Student: The target is a transglycosylase SLT domain-containing protein from Candidatus Levybacteria: MPALVQQADSTGYDEIYKQAGEKYGVPWQILYGLHLTETGQRDGVIYNGQGSGARGPMQFMPGTFIAYAADGDGDGVPNIDNAKDAIYTAANYLAKHGSLNNGLRSYGGNTPGVLSAARTKGFDQ

The starting design is a 66-residue minibinder: SLSPEERRRRAKRRYAEEVRRYIERERRNLEAAIRAGDSSADTRRRIRGLVDASPALADLEEKPAQ

Modelled complex:
């Protein structure tokens, strides 16, 4: 991502990653890495392919999102196309796989890219 | 106008309805794909997602909004 692109909410996303990571016991930098590598930290409706394929800021299959949907504020309605809900859901998803490596493998994205991005935020593994 | 609590209850009911419709449609689509011999990785992921989503719908329908 070019450093010169104005991203008015970049500090807002870091806080969301940290809150979700603390809630589910996963490194927040990994959530940053997933968001970056899946969609470039976008929000809203984002399609990957035809039909009911992966969609949204964190590129969940809809059934997987439903299964792991996280209620970030305790009163909200999960929305696959909402970055905060998707980030919380990704944190819950990763936490349920026994280890971070298993969760990233199951997620099926670009694990080396996720780890590389996470390390730019101080991830020490 | 509805109270904040009532708005939240209606939103949760709408979400449960959307999940139900998704599960019913996806089940039909995947049954057709399986009958046609589709064994692609995408179809397998969709099947897993459907199987995992079914208990979540049951939870949504067993916990009506207050």
């Amino acid at each position: 991502m070019p450093a010169l692109v104005q991203q008015a909410d970049s500090t807002g996303y870091d806080e969301i990653y940290k809150q979700a990571g603390e809630k589910y016991g996963v490194p927040w930098q990994i959530l940053y890495g997933l968001h970056l590598t899946e969609t470039g930290q976008r929000d809203g409706v984002i399609y990957n392919g035809q039909g009911s394929g992966a969609r949204g800021p964190m590129q969940f299959m809809p059934g997987t999102f439903i299964a792991y949907a996280a209620d970030g504020d305790g009163d909200g309605v999960p929305n696959i196309d909402n970055a905060k809900d998707a980030i919380y859901t990704a944190a819950n998803y990763l936490a349920k796989h026994g280890s971070l490596n298993n969760g990233l493998r199951s997620y099926g994205g670009n694990t080396p890219g996720v780890l590389s991005a996470a390390r730019t935020k101080g991830f020490d593994q | 106008s509805l109270s904040p609590e009532e708005r939240r209850r209606r939103a949760k009911r709408r979400y449960a309805e959307e999940v139900r419709r998704y599960i019913e449609r996806e089940r039909r689509n995947l049954e057709a794909a399986i009958r046609a011999g589709d064994s692609s990785a995408d179809t397998r992921r969709r099947i897993r997602g459907l199987v995992d989503a079914s208990p979540a719908l049951a939870d949504l329908e067993e916990k009506p909004a207050q």

How does it sit?

Tutor: Every structure and binding outcome here is a computer prediction, with nothing measured. On binder helix 1, K12 meets target V77, Y15 meets V77 and P78, and V19 meets I66. Binder Y22 covers target P62, G63 and I66, and hydrogen-bonds to the G63 backbone. On helix 2, R46 rests against target M61, and A53 against G63 and I66. Binder loop residue A56 also reaches I66.

Student: What about R to M at position 8, V to A at position 19 and Y to K at position 22?

Tutor: R8 grazes target D75, while V19 and Y22 share target I66. The variant is predicted to be damaging and has no reliable pose, perhaps because I66 loses hydrophobic cover.

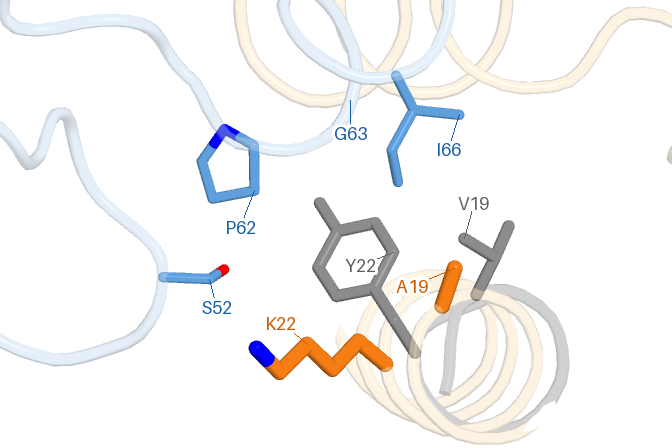
Y to K at position 22 and V to A at position 19 are overlaid on the earlier pose, old side chains gray and new orange, with target S52, P62, G63 and I66 blue. Throughout, dashed lines are the polar contacts of just the one model drawn; some don't hold up in repeat predictions, and the text doesn't count them.

Student: And K to E at position 12, V to A at position 19 and E to A at position 26?

Tutor: K12 touches target V77, V19 touches target I66, and E26 has no lasting partner. This is predicted to be severely damaging, with no clear placement. Shrinking V19 is again a suspect, though never isolated.

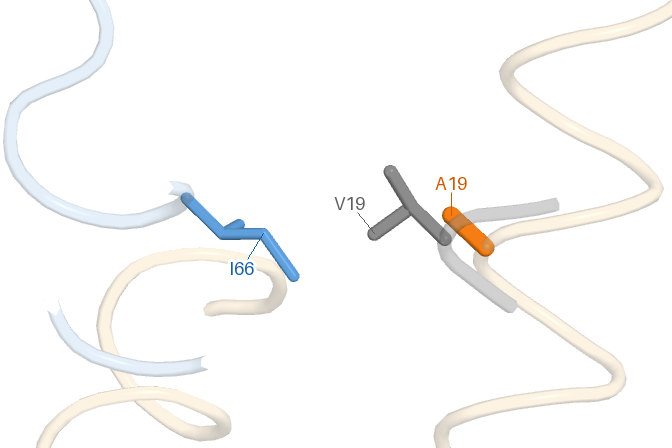
V to A at position 19 is overlaid near target I66.

Student: Y to H at position 15 and G to P at position 49?

Tutor: Y15 lies on target V77 and P78, and G49, in helix 2, skims target G63 and T64. The pair is predicted to be very damaging, leaving the pose uncertain. Histidine offers less hydrophobic surface, and proline may distort the helix.

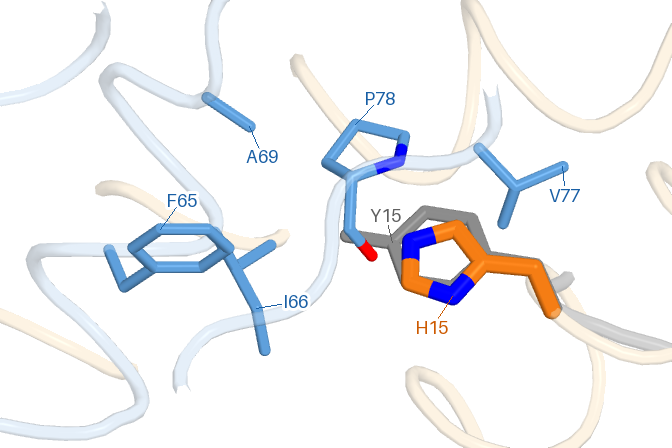
Y to H at position 15 is overlaid near target V77 and P78.

Student: E to M at position 26 and R to S at position 48?

Tutor: Neither original residue steadily touches the target. The variant is predicted to be damaging, with no dependable pose, and the contacts don't explain why.

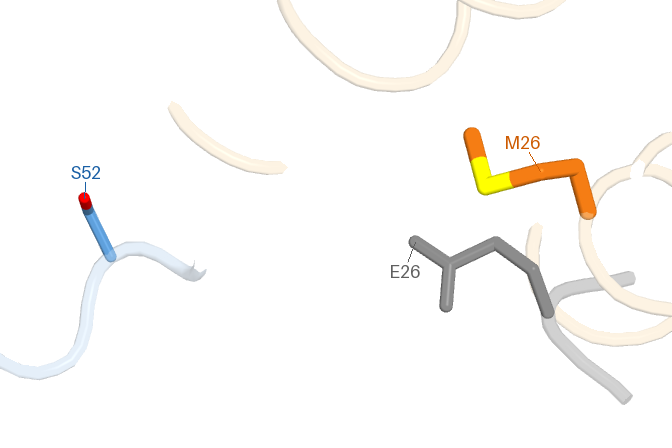
E to M at position 26 appears with target S52.

Student: What of A to G at position 11, Y to W at position 15 and R to K at position 45?

Tutor: A11 brushes target V77, Y15 covers target V77 and P78, and R45 has no steady contact. This is predicted to be advantageous and becomes the working design. W15 spans target F65, I66, A69 and P78, while G11 grazes target D75 through V77 and K45 stays free. The larger ring probably fills this hydrophobic patch better, though its contribution isn't isolated.

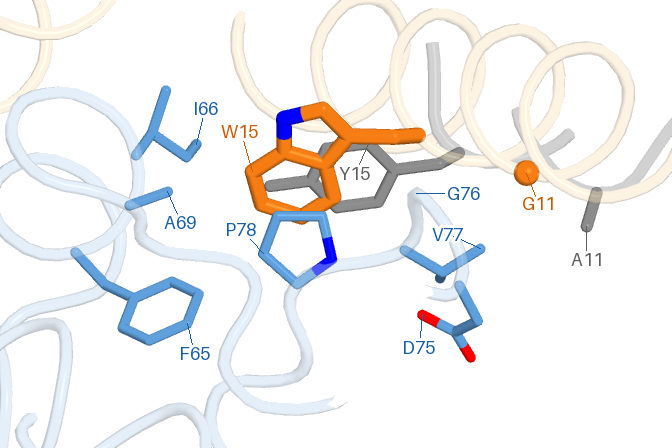
Y to W at position 15 and A to G at position 11 appear with target F65, I66, A69, V77 and P78.

Student: K to E at position 12 and G to S at position 49?

Tutor: K12 now just brushes target G76, and G49 skims target G63 and T64. The pair is predicted to be advantageous and is carried forward. E12 keeps the light contact, while S49 hydrogen-bonds to the backbone of target G63 and T64. A small hydroxyl side chain plausibly suits that exposed backbone.

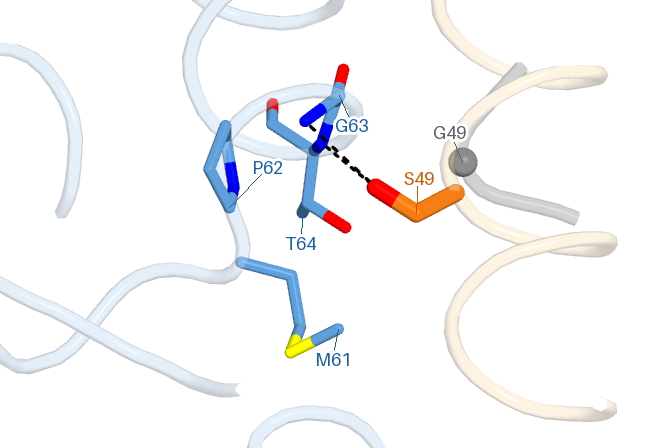
G to S at position 49 appears with target G63 and T64.

Student: G to A at position 11, R to Q at position 14 and Y to F at position 22?

Tutor: G11 grazes target D75 through V77, R14 grazes V77, and Y22 covers target P62, G63 and I66. This is predicted to be strongly damaging. F22 and Q14 keep those contacts, and A11 loses only target D75. The missing tyrosine hydroxyl may matter, but the contacts explain little.

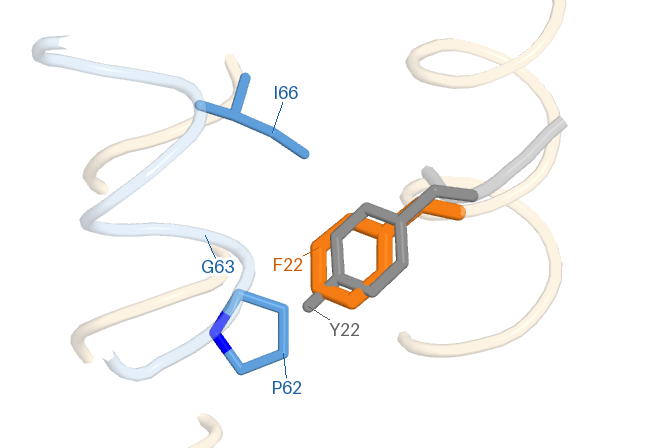
Y to F at position 22 appears with target P62, G63 and I66.

Student: How about R to Q at position 8, R to M at position 46 and S to I at position 49?

Tutor: R8 skims target G74 through G76, R46 meets target M61, and S49 bonds to the target backbone. The set is predicted to be severely damaging, and no convincing pose emerges. Isoleucine lacks serine's hydroxyl and may crowd target G63.

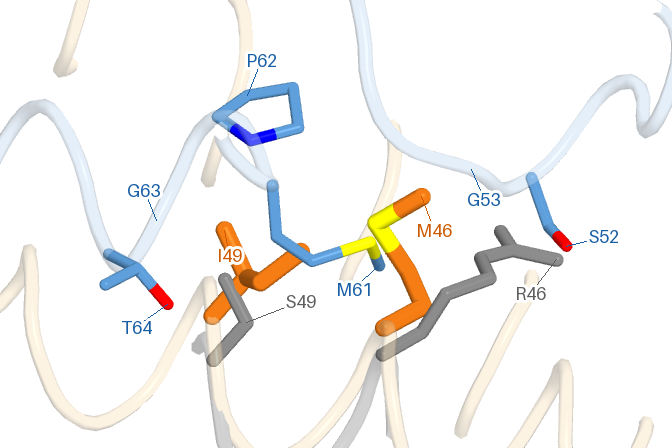
S to I at position 49 and R to M at position 46 are overlaid near target M61, G63 and T64.

Student: R to Q at position 7, R to P at position 8 and D to R at position 52?

Tutor: Both arginines lightly touch the target loop around D75, and D52, in helix 2, grazes target G63, T64 and A67. This is predicted to be tolerated, essentially neutral, so the working design stays. R52 hydrogen-bonds to target T64, but positions 7 and 8 disengage and binder A56 leaves target I66. Gains and losses may cancel.

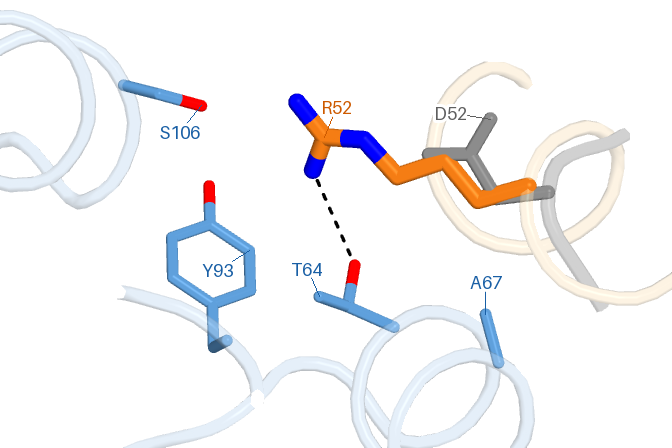
D to R at position 52 appears with target T64 and A67.

Student: Y to K at position 22, R to T at position 46 and D to M at position 52?

Tutor: Y22 covers target P62, G63 and I66, R46 meets target M61, and D52 sits lightly around target T64. The variant is predicted to be highly damaging, without a settled pose. Flexible, charged lysine is probably a poor replacement for the flat ring.

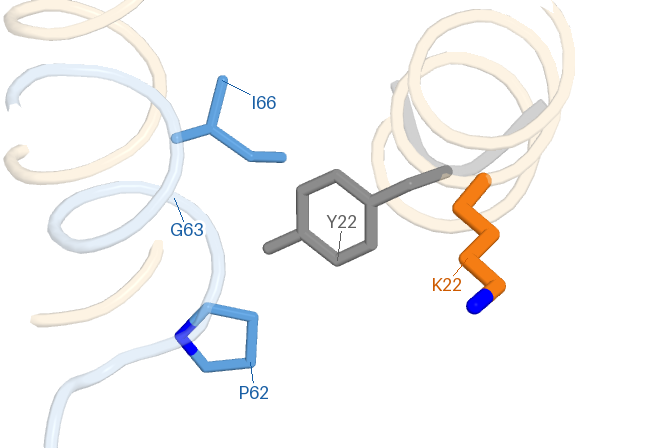
Y to K at position 22 is overlaid near target P62, G63 and I66.

Student: And R to E at position 13, I to V at position 23 and P to V at position 64?

Tutor: The first two sit in helix 1 and the third in helix 3, none steadily touching the target. This is predicted to be strongly advantageous, and all three enter the working design. They still make no steady contact, but E12 gains a backbone-to-backbone hydrogen bond with target G76, and D52 bonds to target T64, while A56 leaves target I66. The effect looks indirect, perhaps through the binder's fold.

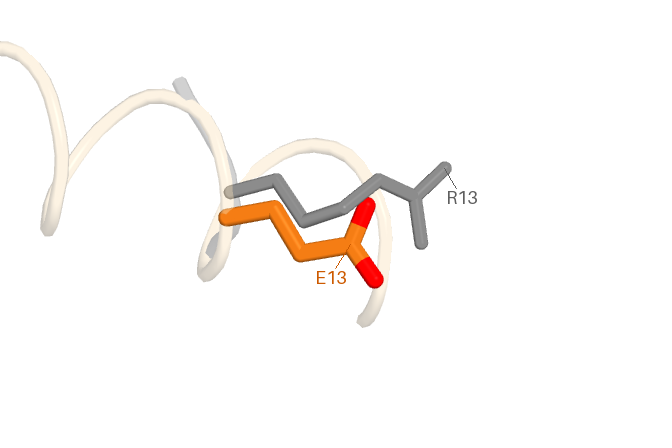
R to E at position 13 appears with no target residue nearby.

Student: R to E at position 35, D to A at position 42 and E to Y at position 61?

Tutor: Of these binder residues, only D42 in helix 2 reaches the target, grazing Q50. The variant is predicted to be damaging. That contact disappears and none replaces it, though so faint a loss is a thin explanation.

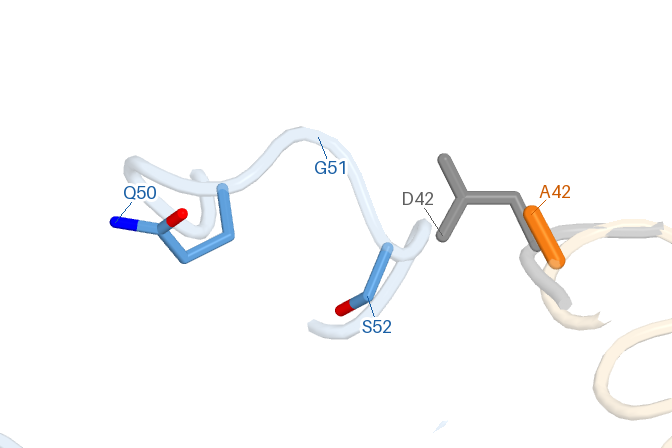
D to A at position 42 appears with target Q50, G51 and S52.

Student: R to V at position 7, R to Y at position 8 and D to H at position 52?

Tutor: The arginines skim the loop around target D75, and D52 bonds to target T64. This is predicted to be very damaging. H52 keeps that bond and V7 its light touch, but Y8 settles on target G76 while E12 loses its packing there. Tyrosine may compete for the loop.

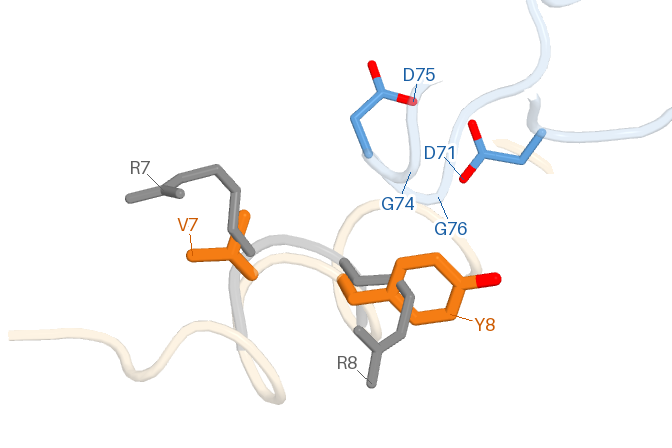
R to Y at position 8 and R to V at position 7 appear with target G74, D75 and G76.

Student: What about W to N at position 15 and Y to I at position 22?

Tutor: W15 spans target F65, I66, A69 and P78, while Y22 covers target P62, G63 and I66 and bonds to G63. The pair is predicted to be severely damaging. No reliable pose remains, probably because both broad aromatic surfaces are gone.

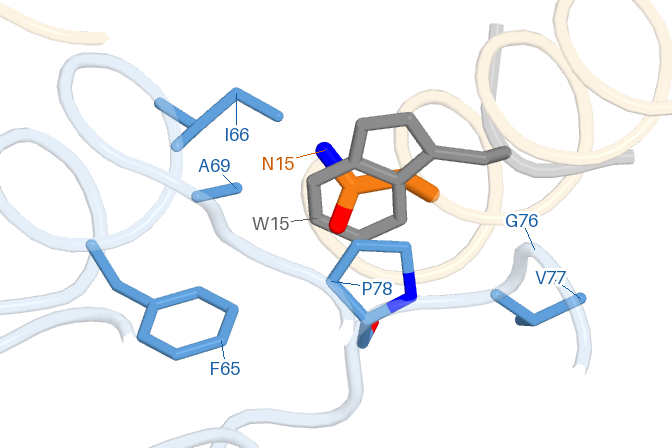
W to N at position 15 appears with target F65, I66, A69 and P78.

Student: V to D at position 19, R to E at position 46 and A to I at position 53?

Tutor: V19 and A53 meet target I66, A53 also meets target G63, and R46 now only brushes target S52 and M61. This is predicted to be strongly damaging, with placement uncertain. Aspartate would put charge against a hydrophobic surface, and isoleucine may not fit alanine's space.

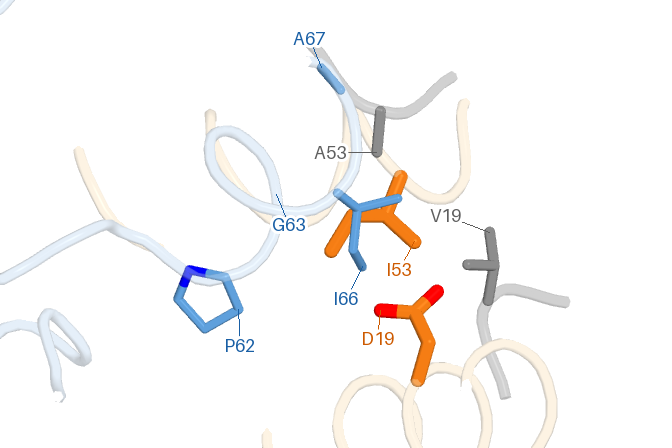
A to I at position 53 and V to D at position 19 appear with target G63 and I66.

Student: E to M at position 18, V to M at position 19 and D to E at position 42?

Tutor: E18 has no steady partner, V19 meets target I66, and D42 grazes target Q50. The set is predicted to be highly damaging. M19 retains I66, M18 brushes target V77, and E42 brushes target G51 and S52, but E12 loses its packing against target G76. Added bulk may shift helix 1.

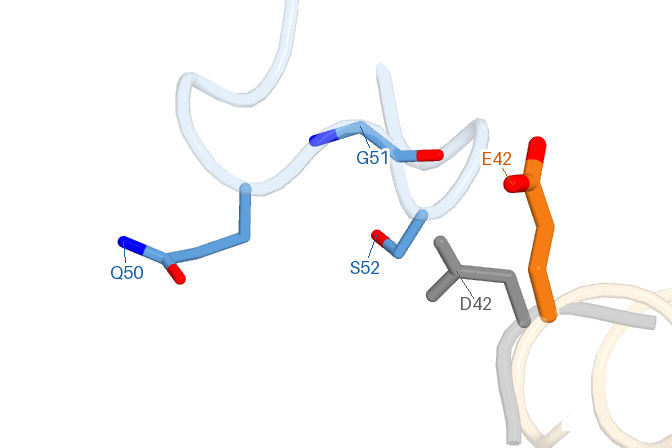
D to E at position 42 appears with target Q50, G51 and S52.

Student: R to L at position 8, R to K at position 14 and R to Y at position 46?

Tutor: All touch lightly: R8 at target G74 through G76, R14 at target V77, and R46 at target S52 and M61. This is predicted to be very damaging, with no trustworthy pose. Losing positive charge near target D75 might contribute, but an earlier variant tolerates that, so the cause is unclear.

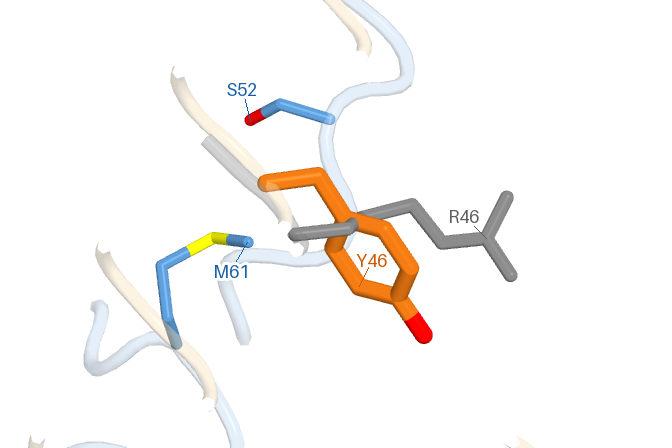
R to Y at position 46 is overlaid near target S52 and M61.

Student: Which design comes out best?

Tutor: The working design with G11, E12, E13, W15, V23, K45, S49 and V64, predicted to bind far better than the start: SLSPEERRRRGEERWAEEVRRYVERERRNLEAAIRAGDSSADTRKRIRSLVDASPALADLEEKVAQ

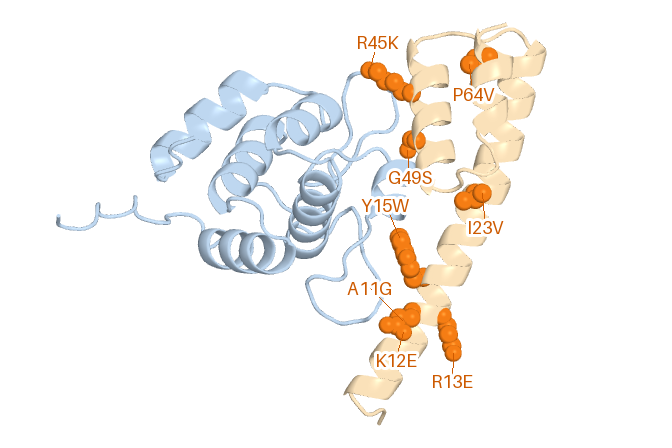
The whole complex shows the target pale blue and the binder pale orange, with substituted side chains as orange spheres.

Student: So what does this target want from a binder?

Tutor: The predictions favor hydrophobic cover around target I66: tryptophan at binder position 15, compact valine at 19, tyrosine at 22 and small alanine at 53. They also favor hydrogen bonds alongside it, from Y22 to target G63, S49 to target G63 and T64, a polar residue at 52 to target T64, and the backbone at 12 to target G76. They disfavor variants that shrink the aromatic rings, put charge at 19 or 22, add bulk at 19 or 53, or place proline or isoleucine at 49. Because the substitutions come in groups, each preference is an inference, and positions away from the interface can matter too.